# Substitutions in a minibinder against a TIGR03936 family radical SAM-associated protein

An arginine in the middle of an arginine-rich helical stretch is the landmark of this site on the target, a TIGR03936 family radical SAM-associated protein from an Omnitrophica bacterium. Nearby lie an aspartate and a hydrophobic patch.

Target sequence: MKYSAVIRFKKTGMMRYISHLDLLRLFQRASRRAGLPLFLTEGFNPHPKIKIEPALKLGLEADDLRAEITLTQYILPKDVSEKLGKELPRGIEITEVEGDKSRYEKRDNS

Starting binder, 82 residues: MTLKEIAEKRVKELAKELQKEYPKLPGVDIKYKDVKDPKVDLAVFLVTFYDPEDPDESDAESYVFVFTKKNGKVYVEYQKVN

Backbone model:
């Protein structure tokens, strides 16, 4: 089963200097450390399925970026925000989390 | 010497000191990030400490290092990315 968590966040300070790929890796590591029930991609090197948009212009801060994390279990947006927020570095601040539970309501919650 | 060349030497020294915080992560990767800012002379590096026995790992620790040059003087800031 698949669930979606959509995270809105700010990117400020020194984080304006990391690349889009670096930001993706940052979220992959943070979400693993947060203990989120991550959906892993198929293949020899499975990794968390995470999409971040848009790709930022270099050196600019941003007020509203979007990360979509695919999960294997539904988690309340509040709990996603709390767990993930503890693992994000200074300069990456969550402003909102939305869940899309209705798309994946039949998922096994193990 | 260019800022990039100065920063390459200094980031290696700083990374060695920082690595002491991570005895379980003996691998060190230092990547120059081709990051430009029209207003600031800068050089950016991503330093990652990792376990060579597990190189694709969630346990790696990364830092962004930003060197800037102002009035002939070189400054550095670094921060855990994670």
């Amino acid at each position: 089963m698949k669930y979606s968590a959509v995270i809105r966040f700010k990117k400020t300070g020194m984080m304006r200097y990391i690349s889009h790929l670096d930001l993706l890796r940052l979220f992959q590591r943070a979400s693993r450390r947060a203990g989120l029930p991550l959906f892993l991609t198929e293949g020899f090197n499975p990794h968390p399925k995470i999409k971040i948009e848009p790709a930022l212009k270099l050196g600019l801060e941003a007020d509203d970026l979007r990360a979509e994390i695919t999960l294997t279990q539904y988690i309340l947006p509040k709990d996603v925000s709390e767990k993930l927020g503890k693992e994000l570095p200074r300069g990456i601040e969550i402003t909102e989390v939305e869940g899309d539970k209705s798309r994946y309501e039949k998922r096994d919650n193990s | 010497m260019t800022l990039k060349e100065i920063a390459e030497k200094r980031v290696k020294e700083l990374a060695k000191e920082l690595q002491k915080e991570y005895p379980k992560l003996p691998g060190v990767d230092i990547k120059y990030k081709d990051v430009k800012d029209p207003k600031v002379d800068l050089a950016v590096f991503l330093v990652t400490f990792y376990d060579p026995e597990d190189p694709d790992e969630s346990d790696a620790e990364s830092y962004v290092f930003v060197f800037t040059k102002k009035n002939g003087k070189v400054y550095v800031e670094y921060q855990k990315v994670n």

Nothing here is measured: every structure and every effect on binding is a model's prediction. Each variant is made from, and compared with, the template, meaning the best design so far.

## p.Val64Asp

As a variant of the template, p.Val64Asp is predicted to be a far weaker binder. Val64, on binder strand 3, rests against target Ile18. The variant cannot be placed reliably, so its contacts are unknown, but burying a carboxylate against a hydrophobic surface is probably costly.

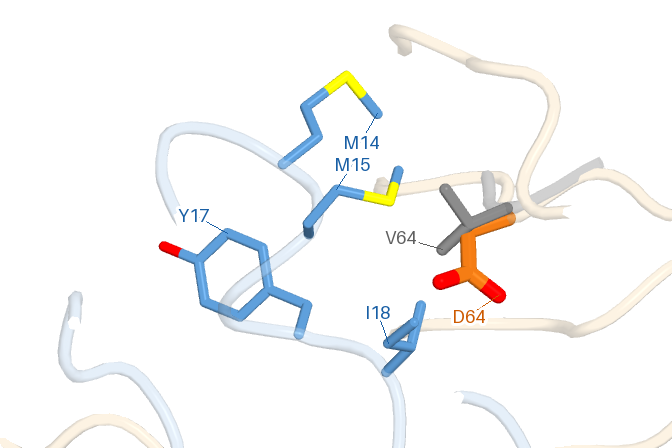
The p.Val64Asp variant laid onto the template's pose near target Met14, Met15, Tyr17 and Ile18, with the old side chain gray, the new one orange and target residues blue. The close-ups each come from a single predicted structure, whose polar contacts are dashed; the discussion ignores those that don't recur across predictions.

## p.Asn82Leu

The short version for p.Asn82Leu: likely no change in predicted binding. Asn82 ends binder strand 4 and lies against target Arg29. Leucine also reaches target Leu26, Ala30 and Arg33, and its backbone hydrogen-bonds to Arg29. The wider footprint brings no clear benefit, so asparagine stays.

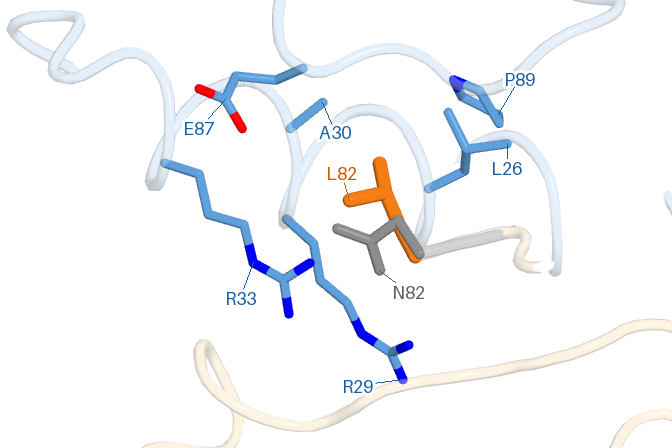
p.Asn82Leu beside target Leu26, Arg29, Ala30 and Arg33.

## p.Asn82Ser

For p.Asn82Ser, the computed result is a gain in binding over the template. Serine keeps the contact with target Arg29 and adds a hydrogen bond to it, while binder Val81 picks up target Ile18. A small hydroxyl-bearing side chain may fit neatly beside the guanidinium group. Ser82 is carried forward.

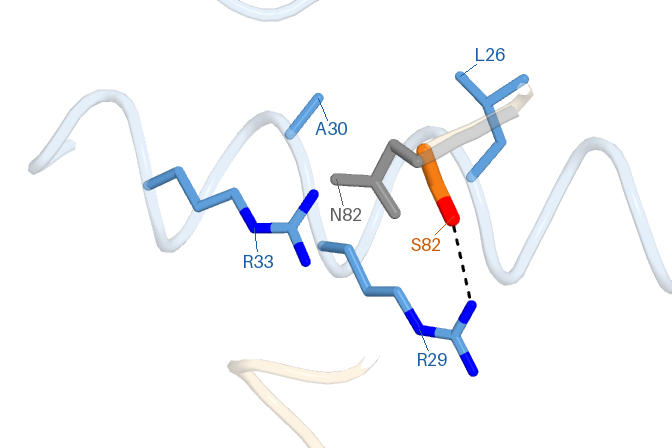
p.Asn82Ser beside target Leu26, Arg29, Ala30 and Arg33.

## p.Gln79Lys

Binding-wise, p.Gln79Lys is predicted to be impaired. On binder strand 4, both side chains touch target Met14 and Arg90 and hydrogen-bond to the Arg90 backbone. Lysine adds target Met15, but binder Val81 trades target Ile18 and Leu26 for Met15. That shift, or a positive charge beside an arginine, could explain the loss.

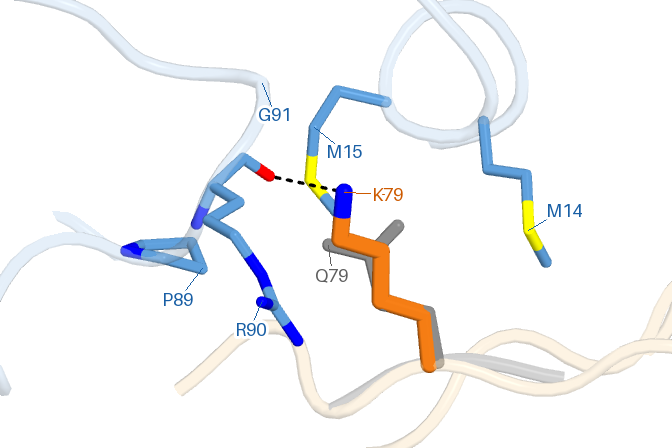
p.Gln79Lys near target Met14, Met15 and Arg90.

## p.Tyr78Glu

The p.Tyr78Glu variant's modelled grip is no tighter or looser than before. Either residue at this strand 4 position only grazes target Met14. Elsewhere, binder Asp56 gains a salt bridge to target Arg32, and binder Val64 loses target Ile18. The template keeps its tyrosine.

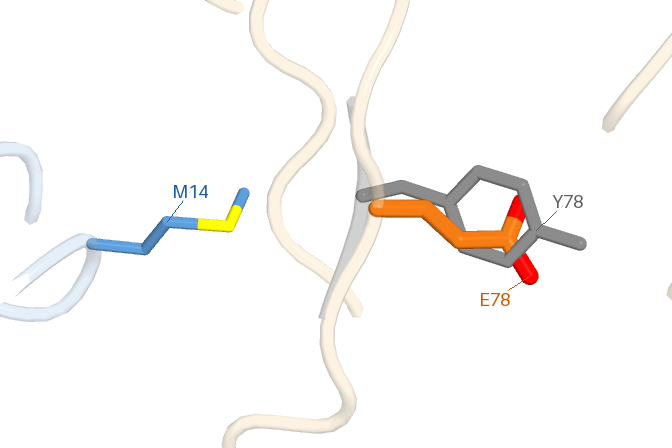
p.Tyr78Glu with target Met14.

## p.Glu57Lys

As a variant of the template, p.Glu57Lys is predicted to be a stronger binder. Glu57, in a binder loop, hardly reaches target Arg29, whereas Lys57 hydrogen-bonds to it through the backbone. Charge alone would favor glutamate near an arginine, so the benefit may come from how the loop sits. Lys57 joins the template.

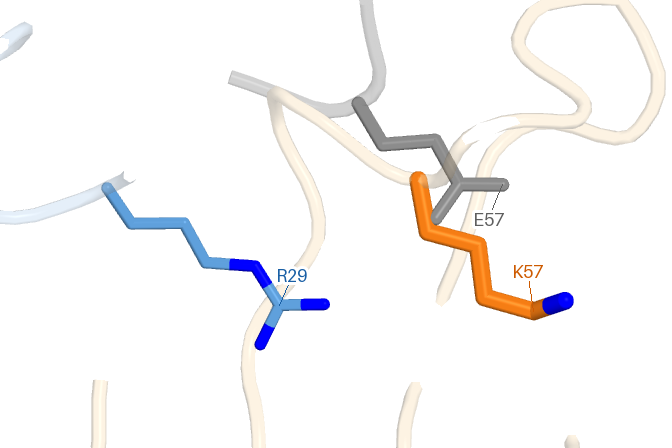
p.Glu57Lys with target Arg29.

## p.Val64Ile

The short version for p.Val64Ile: no expected change in binding. In the current template, binder Val64 contacts target Met14 and Ile18; isoleucine contacts Met14 and Tyr17, and binder Gln79 gains target Met15. The patch seems to accept either branched hydrophobic residue. Valine stays.

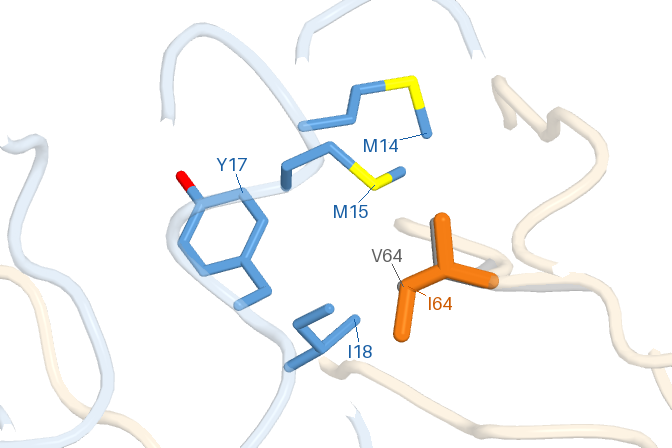
p.Val64Ile among target Met14, Met15, Tyr17 and Ile18.

## p.Lys57Trp

For p.Lys57Trp, computed binding is on a par with the template, which keeps lysine. The loop's backbone hydrogen bond to target Arg29 survives a very different side chain, suggesting that the earlier gain does not depend on lysine's positive charge.

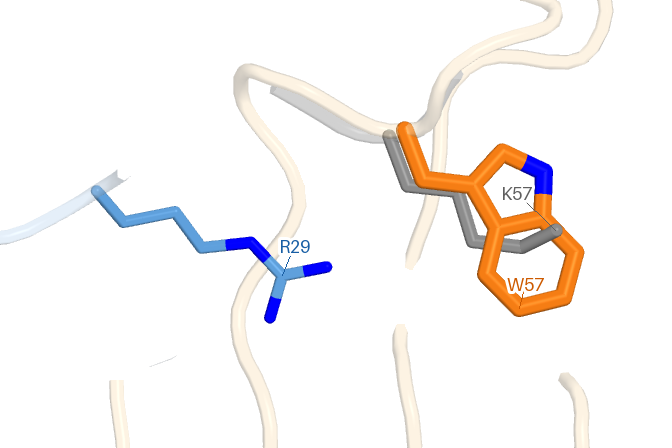
p.Lys57Trp with target Arg29.

## p.Lys33His + p.Glu61Tyr + p.Ser82Gly

Binding-wise, p.Lys33His + p.Glu61Tyr + p.Ser82Gly is predicted to be improved. Binder loop residue Lys33 forms a salt bridge with target Asp22. Histidine, whose ring can both pack and hydrogen-bond, instead bonds to target Asp22 and the Tyr17 backbone while resting on target Ile18 and Leu58. Binder Lys31 takes over the salt bridge.

On strand 3, binder Tyr61 lies against target Arg33, replacing glutamate's salt bridge. Binder Gly82 gives up serine's contacts with target Leu26, Arg29 and Arg33 for a backbone hydrogen bond to Arg29. All three substitutions enter the template, and none can be credited alone.

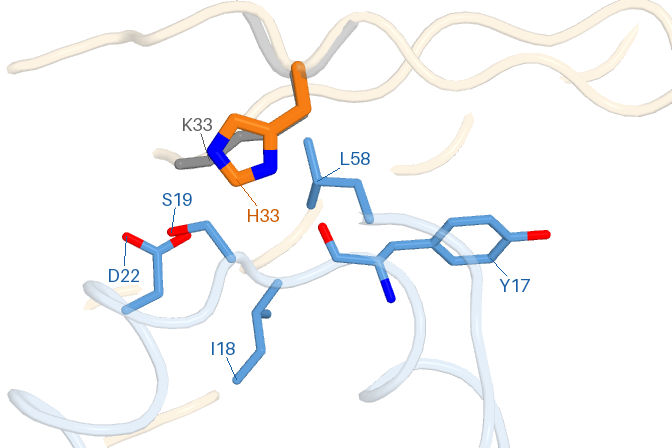
p.Lys33His among target Tyr17, Ile18, Asp22 and Leu58.

## p.Leu46Glu + p.Ser62Pro + p.Glu77Tyr

The modelled grip of p.Leu46Glu + p.Ser62Pro + p.Glu77Tyr is far looser than before. Leu46, on binder strand 2, sits against target Asp22, so glutamate brings like charges together; binder Lys31 also loses its salt bridge. Proline removes binder Ser62's hydrogen bond to target Arg29 and, lacking a backbone NH, may distort strand 3. On strand 4, binder Tyr77 retains the contact with target Met14. The first two substitutions are the likelier culprits, though neither is isolated.

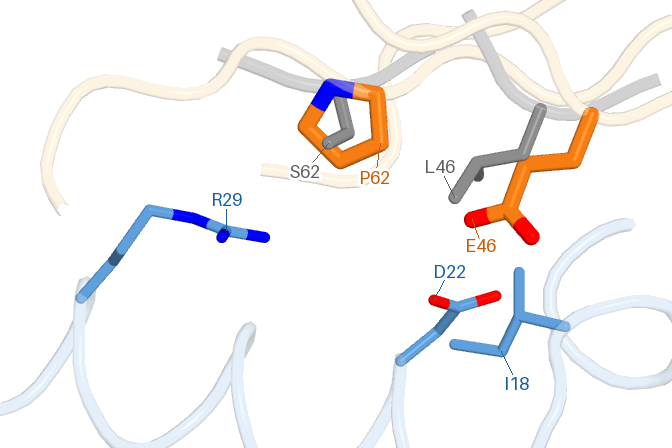
p.Leu46Glu and p.Ser62Pro near target Ile18, Asp22 and Arg29.

## p.Thr48Pro + p.Val64Lys + p.Lys80Val

As a variant of the template, p.Thr48Pro + p.Val64Lys + p.Lys80Val is predicted to be a much weaker binder. Binder Lys64 still touches target Met14 and Ile18 and forms a salt bridge with Asp22. However, binder Lys31 loses its own bridge, and binder His33 loses target Tyr17 and Ile18. Binder Pro48 drops a faint contact with target Arg29 and may disrupt strand 2, while position 80 on strand 4 still only brushes target Met15 and Pro89. The charge in the patch, the proline or both could be responsible.

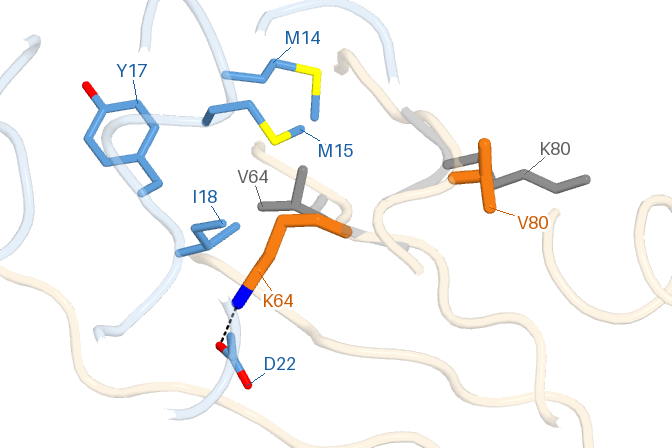
p.Val64Lys and p.Lys80Val near target Met14, Met15, Ile18 and Asp22.

## p.Ser58Asp + p.Val64Asp + p.Glu77Asp

The short version for p.Ser58Asp + p.Val64Asp + p.Glu77Asp: worse predicted binding. Binder loop position 58 goes from glancing contacts to salt bridges with target Arg25 and Arg32, and binder Asp77 stays on target Met14. Binder Asp64 keeps target Ile18 but loses Met14; binder His33 loses Ile18, and binder Lys31 its bridge. A charge at position 64 plausibly outweighs the new ion pairs.

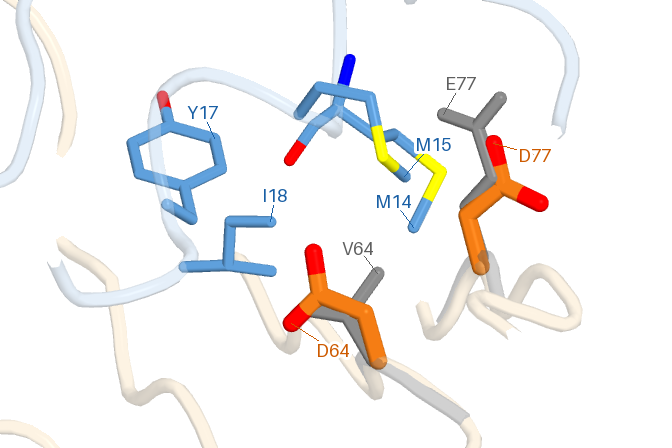
p.Val64Asp and p.Glu77Asp near target Met14, Met15, Tyr17 and Ile18.

## p.Asp56Thr

For p.Asp56Thr, the computed binding result is parity with the template. Binder loop residue Asp56 rests on target Asn45, whereas threonine only skims Asn45 and Pro46. The binder's Lys31 salt bridge and Lys57 backbone hydrogen bond both disappear, so neither looks indispensable. Aspartate stays.

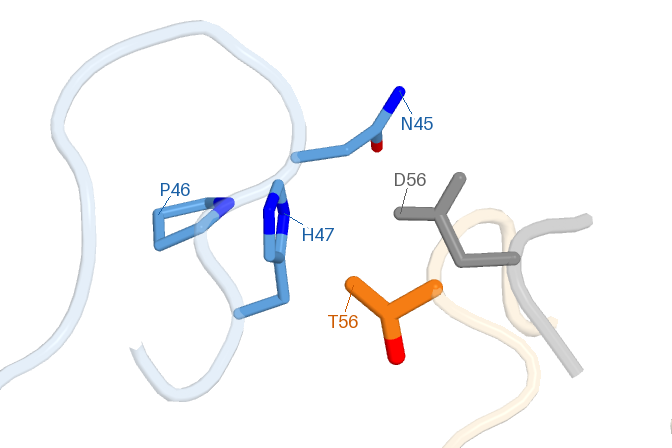
p.Asp56Thr beside target Asn45, Pro46 and His47.

## p.Val81Ile

Binding-wise, p.Val81Ile is predicted to be unchanged. Val81, on binder strand 4, contacts target Met15, Ile18 and Leu26. Isoleucine keeps the first two, apparently enough hydrophobic cover, but gives no reason to replace valine.

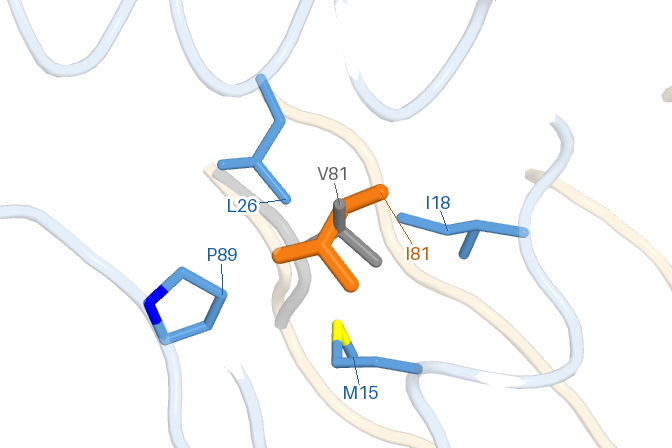
p.Val81Ile among target Met15, Ile18, Leu26 and Pro89.

## p.Ser62Gly + p.Tyr78Trp + p.Gly82Tyr

The modelled grip of p.Ser62Gly + p.Tyr78Trp + p.Gly82Tyr is looser than before. Binder Gly62 loses the hydrogen bond to target Arg29, and binder Trp78 remains at the fringe of target Met14. Binder Tyr82 swaps a backbone hydrogen bond for packing against target Arg25, Leu26 and Arg29, and binder Lys31 loses its bridge. The missing hydroxyl, a more flexible strand or bulk at the terminus could each contribute.

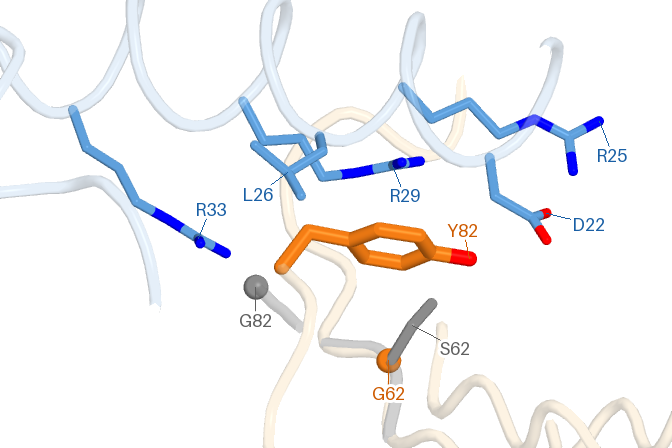
p.Gly82Tyr and p.Ser62Gly near target Arg25, Leu26 and Arg29.

## p.Tyr61Trp

As a variant of the template, p.Tyr61Trp is expected to be an equally effective binder. Both rings lie against target Arg33, consistent with the tendency of aromatic faces to pair with arginine. Tyrosine stays.

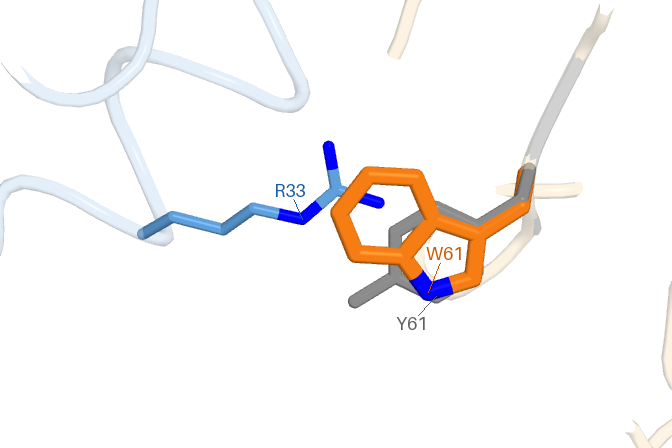
p.Tyr61Trp with target Arg33.

## What this target wants from a binder

The best design overall carries p.Lys33His + p.Glu57Lys + p.Glu61Tyr + p.Asn82Gly and is predicted to bind far better than the start, with a confidently modelled interface.

Final sequence: MTLKEIAEKRVKELAKELQKEYPKLPGVDIKYHDVKDPKVDLAVFLVTFYDPEDPDKSDAYSYVFVFTKKNGKVYVEYQKVG

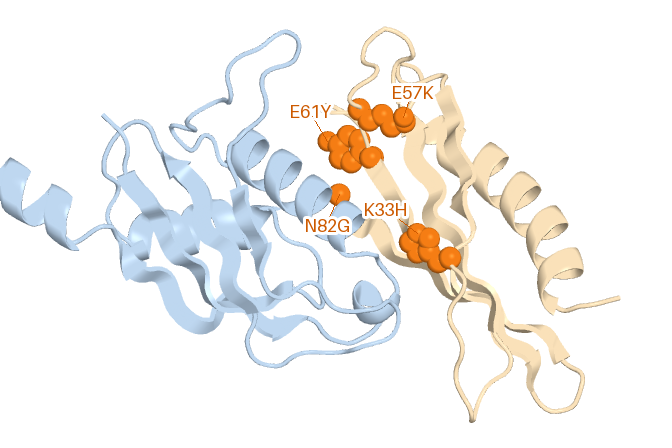
The final complex, with the target pale blue, the binder pale orange and side chains that differ from the start as orange spheres.

The predictions favor valine or isoleucine at binder positions 64 and 81, covering the target patch of Met14, Met15, Tyr17, Ile18 and Leu26. Binder Val35, Val44 and Val66 extend that cover, though they are never varied. Beside target Arg90, glutamine is preferred to lysine at position 79.

The predictions also favor binder His33, Tyr61 and Gly82 as a set: a hydrogen-bonding ring near target Asp22, an aromatic face on target Arg33 (tryptophan serves equally) and a small terminal residue. Target Arg29 makes hydrogen bonds with binder Ser62 and the backbone at positions 57 and 82, and either lysine or tryptophan suits position 57.

The clearest thing to avoid is a charge at binder position 64. Evidence from combined substitutions also argues against an acid at position 46, proline within the strands and removal of Ser62. Extra contacts or salt bridges alone do not guarantee better predicted binding.